# Design review: an antibody Fv against a Sphingomonadales SH3 domain-containing protein

Target, an SH3 domain-containing protein from Sphingomonadales (unprefixed residues): MRLADRVFAPHYAAPVLMVVSRATALRAARESDSDVRTGLVPGDVFEVFELAGGNAWGKAPGCGLVGYLDETALVRASS

Starting Fv (heavy chain H: and light chain L:, each numbered sequentially): VH: QVQLQQPGAELVKPGASVKLSCKASGYTSNLYSMNWVKQRPGQGLEWIGNIIPILDTVNYNERFKSKATLTVDTSSSTAYMQLSSLTSDDSAVYYCARLDLINQALDYWGQGTLVTVSA VL: EIVMTQAAPSVPVTPGESVSISCRSSKSLLKGKGYPRLYWFLQRPGQSPQLLIYRMSTRYSGVPDRFSGSGSGTAFTLRISRVEAEDVGVYYCLQGTETPYTFGAGTKLELK

Modelled complex:
């Protein structure tokens, strides 16, 4: 299964800013055992492009990496 | 421009408490942590703890857990640190410093409050 | 708790020289491929600390390009090329990877 086929829609009006609420891994793929790209800690901002299948797909602006993380580790950034 | 305003000095008696303020002015967002740092005269910097308002969480350095209490009043853009049961070891300059949660810069610092604990 | 060690308490320098200030962590600051949460500050006499470098190698806005940061998971370097008199002060490293955040003891840059 190729994740690129599901997430090549770059025309989202704006990413949704969320905040990491517990330590979590930013992974290379949606599978929970995929390679870890970095660890994120409570307080880190994550720019979410898509929420699907229990994952958030997006970008960690603090390090510039893109990947998947457990969506339950995120809370919304209130306005 | 963002500024963090702290009172310049506090003179307090041993055994008392003091509540230090850190008022943010200028453009601010809610995506920050407010950090508190101690510096004794002629000594280095020591992180006391921080508060992350959007997560409603406070993290303490264990060395300060029974000494310091961190709060924030978001309506007035003011963070507070209360220091309790003061001793001469608490005499120091106390800084507040803002960490930007988006880019992780710890970029704005108050000018510090000099706390003097004298018998 | 991660201990940050700045082994040199002071470094003498002549204006125009280049110097490096070292900082080591007791534990890797890497969480995979991301940048370590490693900061460098300058504190001039009588002033608050000012941010120079964050995320190990990112120069803060307004900081001259003669300042640069580099490192690995446990060893970090602040390089100052062509030191100027205004660069005198105490340099601190800080790790913000895990709480409690911890500073190095500082390295004083002095004119000789």
């Amino acid at each position: 299964m190729r994740l690129a086929d599901r997430v090549f829609a770059p025309h989202y009006a704006a990413p949704v800013l969320m905040v990491v609420s517990r330590a979590t891994a930013l992974r290379a793929a949606r599978e929970s055992d995929s390679d870890v790209r970095t660890g994120l800690v409570p307080g880190d901002v994550f720019e979410v492009f898509e929420l699907a299948g229990g994952n958030a797909w997006g970008k960690a602006p603090g390090c510039g990496l893109v990947g998947y993380l457990d969506e339950t580790a995120l809370v919304r950034a209130s306005s | 421009q963002v500024q963090l305003q702290q009172p310049g000095a506090e003179l307090v008696k041993p055994g008392a408490s003091v509540k230090l303020s850190c008022k943010a002015s200028g453009y601010t967002s809610n995506l920050y942590s407010m950090n508190w740092v101690k510096q004794r005269p002629g000594q280095g910097l020591e992180w006391i703890g921080n508060i992350i308002p959007i997560l409603d969480t406070v993290n303490y350095n264990e060395r300060f857990k029974s000494k310091a209490t961190l709060t924030v009043d978001t309506s007035s853009s003011t963070a507070y640190m209360q220091l309790s049961s003061l001793t001469s070891d608490d005499s120091a300059v106390y800084y507040c410093a803002r960490l930007d949660l988006i880019n992780q810069a710890l970029d704005y610092w108050g000018q510090g409050t000099l706390v003097t604990v004298s018998a | 708790e991660i201990v940050m060690t700045q082994a040199a308490p002071s470094v003498p320098v002549t204006p125009g020289e280049s110097v490096s200030i070292s900082c080591r962590s007791s534990k890797s600051l890497l969480k995979g491929k991301g940048y370590p949460r490693l900061y460098w500050f300058l504190q001039r006499p009588g002033q608050s600390p000012q941010l120079l470098i964050y995320r190990m190698s990112t120069r803060y806005s307004g900081v001259p390009d003669r300042f640069s940061g580099s490192g690995s998971g446990t060893a970090f370097t602040l390089r100052i090329s062509r030191v100027e008199a205004e660069d005198v002060g105490v340099y601190y490293c800080l790790q913000g990877t895990e709480t409690p955040y911890t500073f190095g003891a500082g390295t004083k840059l002095e004119l000789k």

Every structure and outcome here comes from computational prediction, with nothing measured in a laboratory.

## The light-chain loops and their heavy-chain neighbours

Round 1 combines H:N103L, L:K33R and L:G34L. In CDR-L1, L:K33 shares a backbone hydrogen bond with R37 and L:G34 grazes R37, T38, C63 and L65, while H:N103 in CDR-H3 brushes G62. The design ranks lower than the start. Neither leucine finds a lasting contact, L:R33 only skims T38 and G39, and L:K31 loses its backbone hydrogen bonds to those residues. CDR-L1 may have shifted out of register.

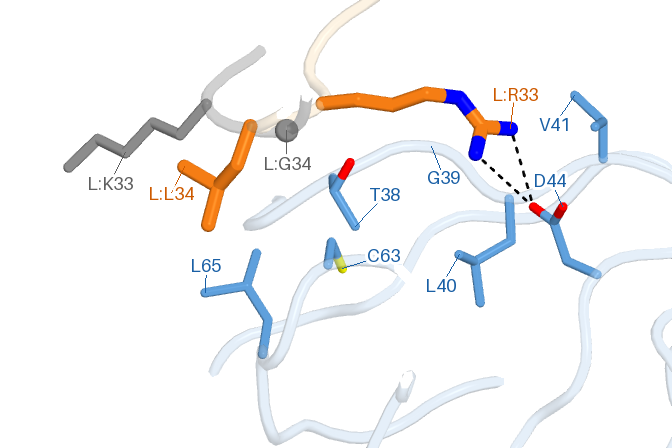
L:K33R and L:G34L near T38, G39, C63 and L65, with the old binder overlaid on the new pose, old side chains gray, new ones orange and target residues blue. Dashes in these pictures mark polar contacts in a single prediction; a bond that most other predictions lack is treated as absent in the text.

Round 2 tries H:I54L, L:G34S and L:R55G. H:I54 in CDR-H2 rests against V19 and A77, L:G34 has only glancing contacts, and L:R55 in CDR-L2 lies against G62, hydrogen-bonding to its backbone. The modelled interface deteriorates. H:L54 keeps the same partners and L:S34 meets C63, but L:G55 lets go of the target and L:K31 loses its bond to G39. These lost hydrogen bonds are a plausible cost.

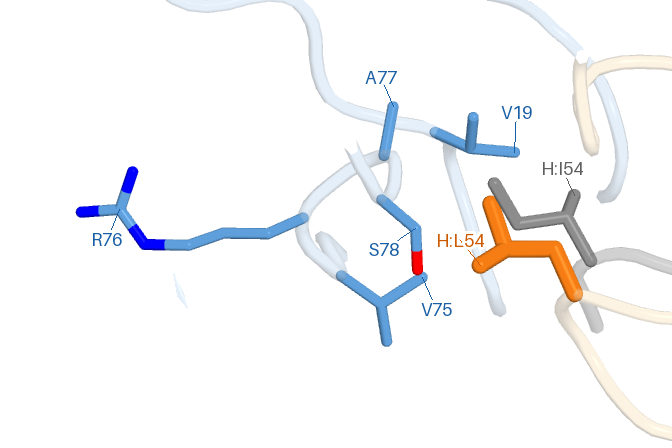
H:I54L beside V19, V75 and A77.

Round 3 makes H:I52Y, H:Q104L and L:R55T. H:I52 grazes P42 and G43, H:Q104 hydrogen-bonds to D44, and L:R55 holds G62. Predicted affinity is lower. H:Y52 settles against G43 and H:L104 against G62, which L:T55 hardly reaches. The added packing apparently does not repay the lost polar contacts.

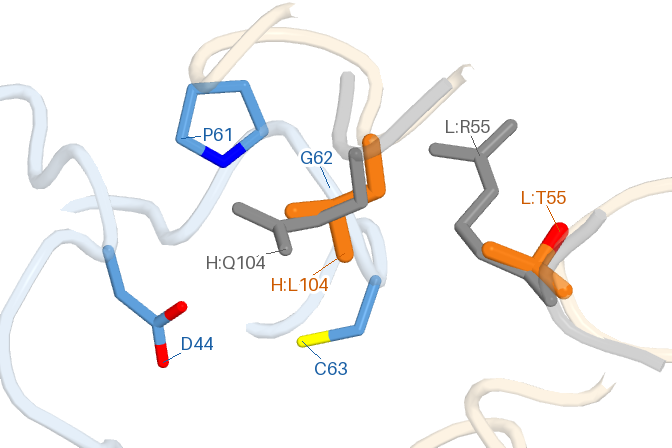
L:R55T and H:Q104L near D44, P61 and G62.

## The heavy chain around V19 and A77

Round 4 introduces H:I54V, H:L55G and H:Q104S. H:I54 covers V19 and A77, H:L55 covers V19, S21 and P42, and H:Q104 bonds to D44. The design ranks far lower. No reliable complex emerges, so new contacts cannot be read. All three side chains shrink, and uncovering V19 on its strand may be part of the damage.

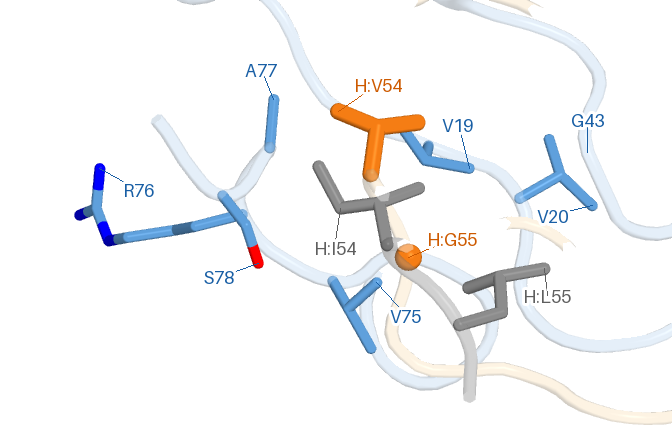
H:I54V and H:L55G near V19, V20 and A77.

Round 5 tests H:L31E, H:I102V and L:R55G. H:L31 in CDR-H1 touches A77, H:I102 lies against V45 and P61 with a backbone bond to G62, and L:R55 also bonds to G62. The set is predicted to impair binding severely, and the Fv cannot be placed with confidence. Charge beside a nonpolar patch, a shorter H:102 and the missing arginine could each contribute.

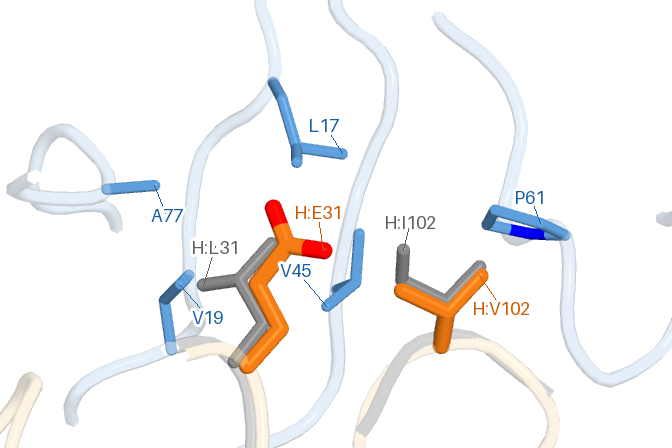
H:I102V and H:L31E near V19, V45, P61 and A77.

Round 6 changes only the leucine touching A77, with H:L31I. Predicted affinity falls. Isoleucine still meets A77, but H:I102 loses P61. Since the two side chains are isomers, shape seems to matter here: branching nearer the backbone may nudge the neighbouring loops.

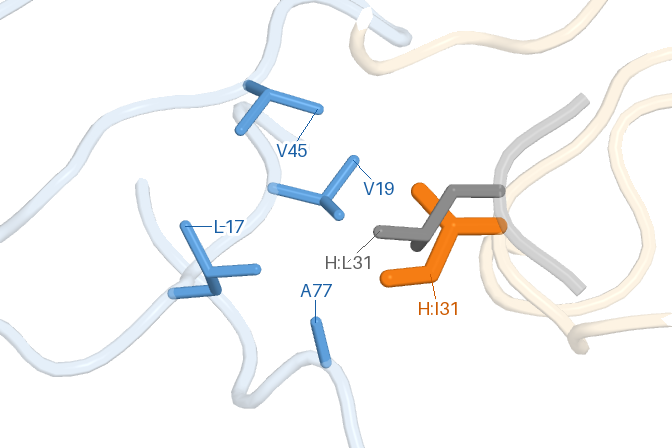
H:L31I beside L17, V19, V45 and A77.

Round 7 is H:N30Q, at an asparagine that hydrogen-bonds to the backbone of S78. The ranking is essentially unchanged, and the start remains the running best. Glutamine gives up the bond and merely brushes S79, suggesting that this contact near the target's C-terminus contributes little.

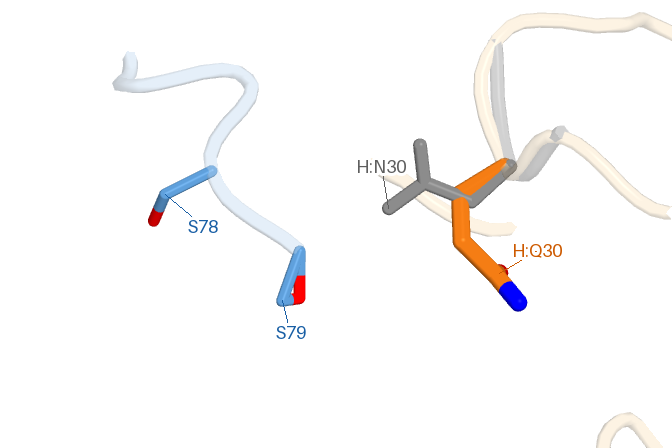
H:N30Q beside S78 and S79.

## The surface around G43 and D44

Round 8 pairs H:L55F with H:I102T. The leucine spans V19, S21 and P42, and the isoleucine meets V45, P61 and the G62 backbone. The modelled interface deteriorates sharply, leaving no trustworthy pose. The ring may fit poorly, or threonine may be too small and polar for V45 and P61; this round cannot separate the two.

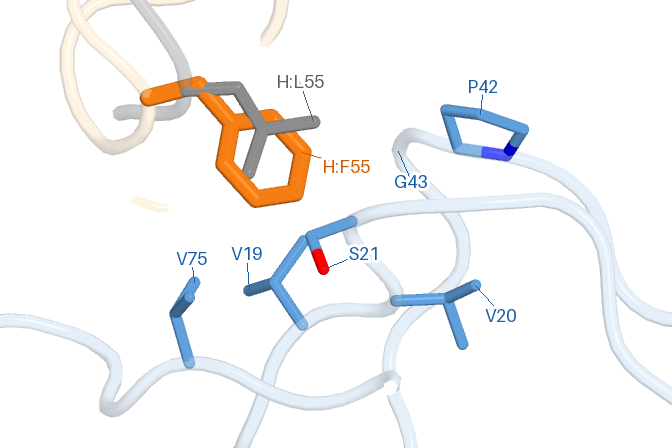
H:L55F near V19, V20, S21 and P42.

Round 9 applies H:I52M, H:I54L and H:L101R. H:I52 skims P42 and G43, H:I54 contacts V19 and A77, and H:L101 rests on G43. The design ranks lower. H:M52 and H:L54 keep their partners, while H:R101 stays on G43 and adds backbone-directed hydrogen bonds to P42 and G43 and a salt bridge with D44. The contacts do not explain the decline, though stripping water from a charged group can cost more than its bonds return.

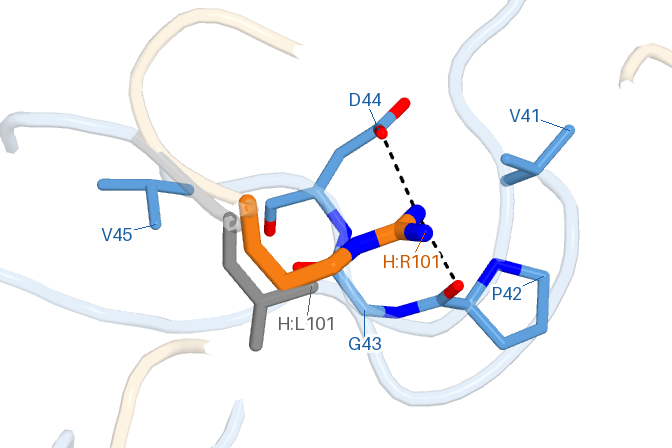
H:L101R beside P42, G43 and D44.

Round 10 brings H:I54M, L:R37S and L:T97V. H:I54 sits on V19 and A77, L:R37 forms a salt bridge with D44, and L:T97 in CDR-L3 has no lasting target contact. Predicted affinity is much lower, and the binding mode becomes uncertain. Removing the partner of D44 is a likely cause, but it is not tested alone.

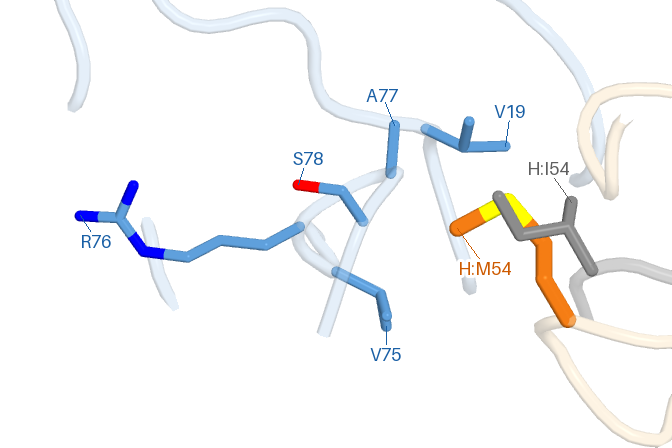
H:I54M beside V19, V75 and A77.

Round 11 makes H:L101W and H:I102M, where leucine touches G43 and isoleucine engages V45, P61 and G62. The pair is predicted to impair binding. H:W101 spreads over V41, G43 and D44, and H:M102 keeps the old contacts. L:G34 gains a backbone bond to R37 and L:R37 reaches G39 and V41, but H:L31 leaves A77 and L:K31 loses its bond to T38. A bulkier CDR-H3 may tilt the Fv away from these contacts.

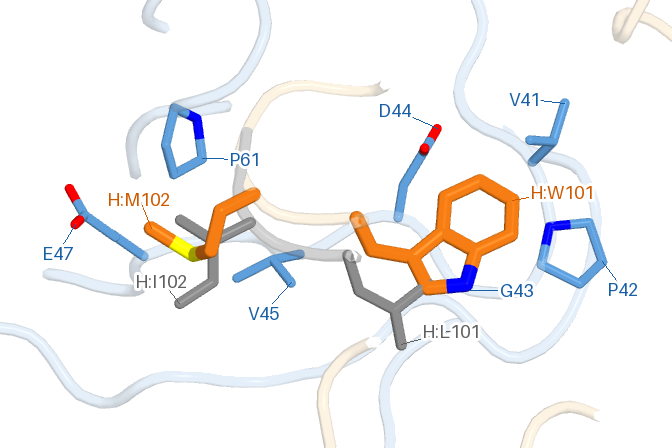
H:I102M and H:L101W near V41, G43, D44, V45 and P61.

Round 12 combines H:L101F and L:K31E. H:L101 lies on G43, while L:K31 lies on G39 and makes backbone hydrogen bonds with T38 and G39. The modelled interface improves, making this the running best. H:F101 reaches V19 as well as G43. L:E31 keeps the T38 bond and rests on V36 and G39, though its G39 bond is gone. L:R37 gains G39 and V41, H:L55 trades P42 for V75, and H:I102 loosens from V45 and P61. Glutamate may ease repulsion between a lysine-rich loop and the target's R37, but neither substitution is isolated.

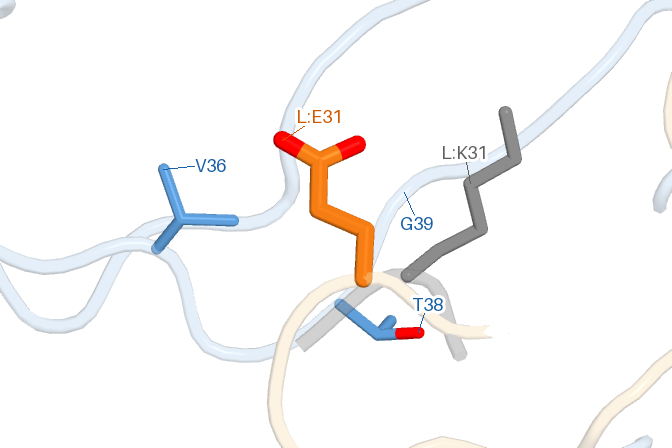
L:K31E beside V36, T38 and G39.

Round 13 builds on that design with H:Q104K, where glutamine now only grazes G43, D44 and V45. It ranks far lower than the running best. Lysine does form a salt bridge with D44, so the contacts alone do not account for the drop. It may crowd positive charge into a site already served by L:R37.

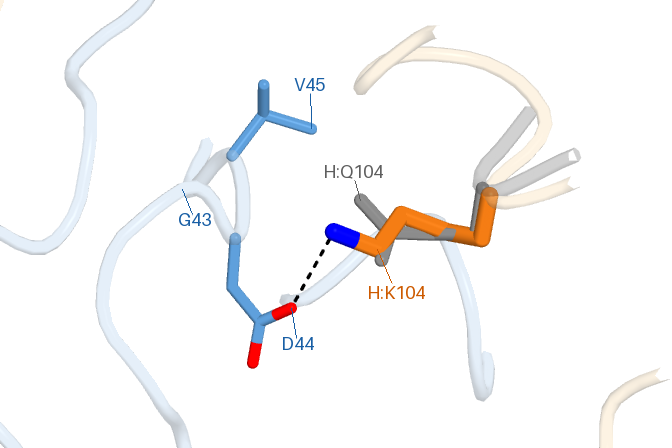
H:Q104K beside G43, D44 and V45.

Round 14 tries H:T57M and the reversion H:F101L. H:T57 has no persistent contact, and H:F101 touches V19 and G43. Predicted affinity holds about level, so the running best stays. H:M57 meets P42 and H:L101 keeps only G43. H:I52 gains G43, H:L55 returns from V75 to P42 and H:I102 regains V45, while L:E31 loses V36 and L:Y35 loses C63. Phenylalanine looks dispensable, which points to L:K31E in round 12, unless methionine is compensating.

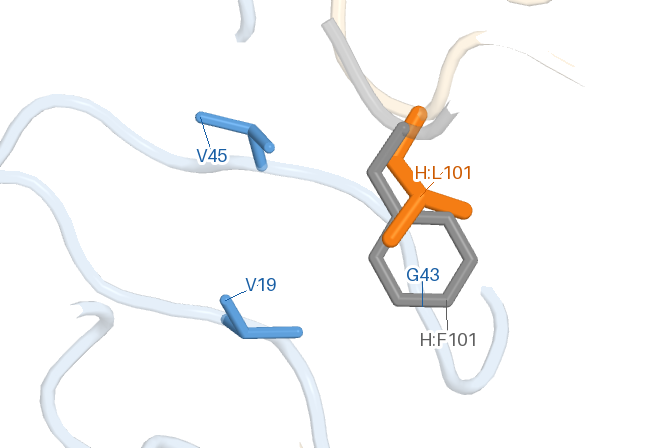
H:F101L near V19, G43 and V45.

## The G62 loop and CDR-L1

Round 15 makes L:R55K alone, at the arginine bonded to the G62 backbone. The substitution is predicted to improve binding and joins the running best. Lysine keeps that bond, H:Q104 bonds to D44 again, and L:K33 gains a backbone bond to T38. A slimmer side chain may let the neighbouring loops seat better while still reaching G62, which glycine and threonine could not hold.

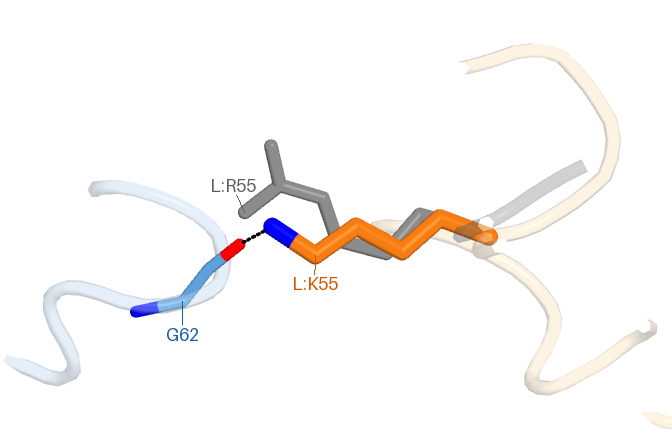
L:R55K beside G62.

Round 16 combines H:F101L, L:G32A and L:P36A. H:F101 now rests only on G43, L:G32 brushes R37, and L:P36 makes no sustained contact. The design ranks higher and becomes the running best. H:L101 stays on G43, L:A32 skims R37, T38 and L65, and L:A36 remains off the target. H:L55 gains V20 and P42 and H:I102 regains P61, although H:Q104 and L:K33 lose their hydrogen bonds to the target. The alanines may reshape CDR-L1 so that the heavy chain fits more closely, but the credit cannot be divided.

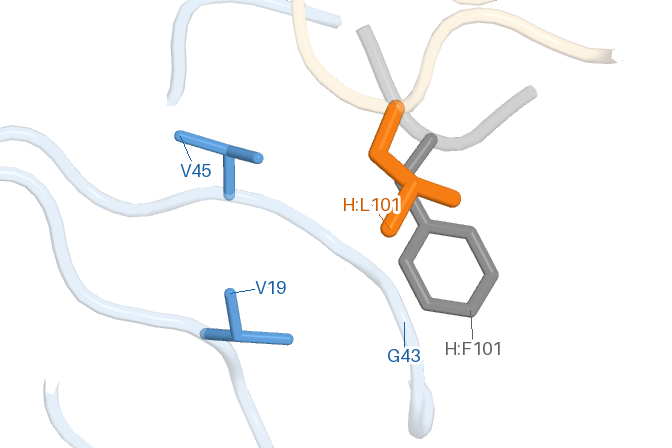
H:F101L near V19, G43 and V45.

## What the target asks of a binder

The best design overall is that of round 16, which ranks far higher than the start and has a confidently predicted interface. It carries L:K31E, L:G32A, L:P36A and L:R55K on the original heavy chain.

Final sequence: VH: QVQLQQPGAELVKPGASVKLSCKASGYTSNLYSMNWVKQRPGQGLEWIGNIIPILDTVNYNERFKSKATLTVDTSSSTAYMQLSSLTSDDSAVYYCARLDLINQALDYWGQGTLVTVSA VL: EIVMTQAAPSVPVTPGESVSISCRSSKSLLEAKGYARLYWFLQRPGQSPQLLIYKMSTRYSGVPDRFSGSGSGTAFTLRISRVEAEDVGVYYCLQGTETPYTFGAGTKLELK

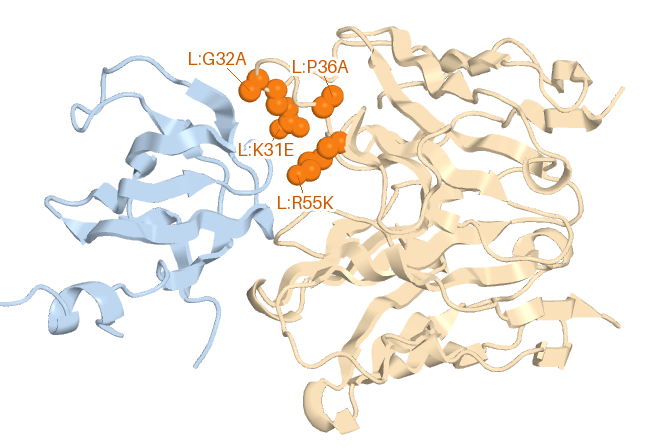
The whole final complex, with the target pale blue, the binder pale orange and side chains that differ from the start as orange spheres.

The predictions favor branched aliphatic side chains across the heavy-chain contact: H:L31 on A77, H:I54 on V19 and A77, H:L55 along V19 to S21 and P42, and H:I102 on V45 and P61. Every design altering one of these ranks lower, though only H:L31I is tested alone. Over G43, H:101 accepts leucine or phenylalanine, and H:30 tolerates glutamine as well as asparagine.

On the light chain, they favor L:R37 paired with D44, a long hydrogen-bond donor at L:55 for the G62 backbone, preferably lysine, and the L:31 backbone bonded to T38. L:Y35 rests against G62 and C63. Glutamate at L:31 and alanines at L:32 and L:36 belong to the best design, without individual evidence for each.

They disfavor additional positive charge around D44, most clearly at H:104, and, less certainly, short side chains at L:37 or L:55 and extra bulk in CDR-H3. New salt bridges and broader contacts do not by themselves raise predicted affinity against this target.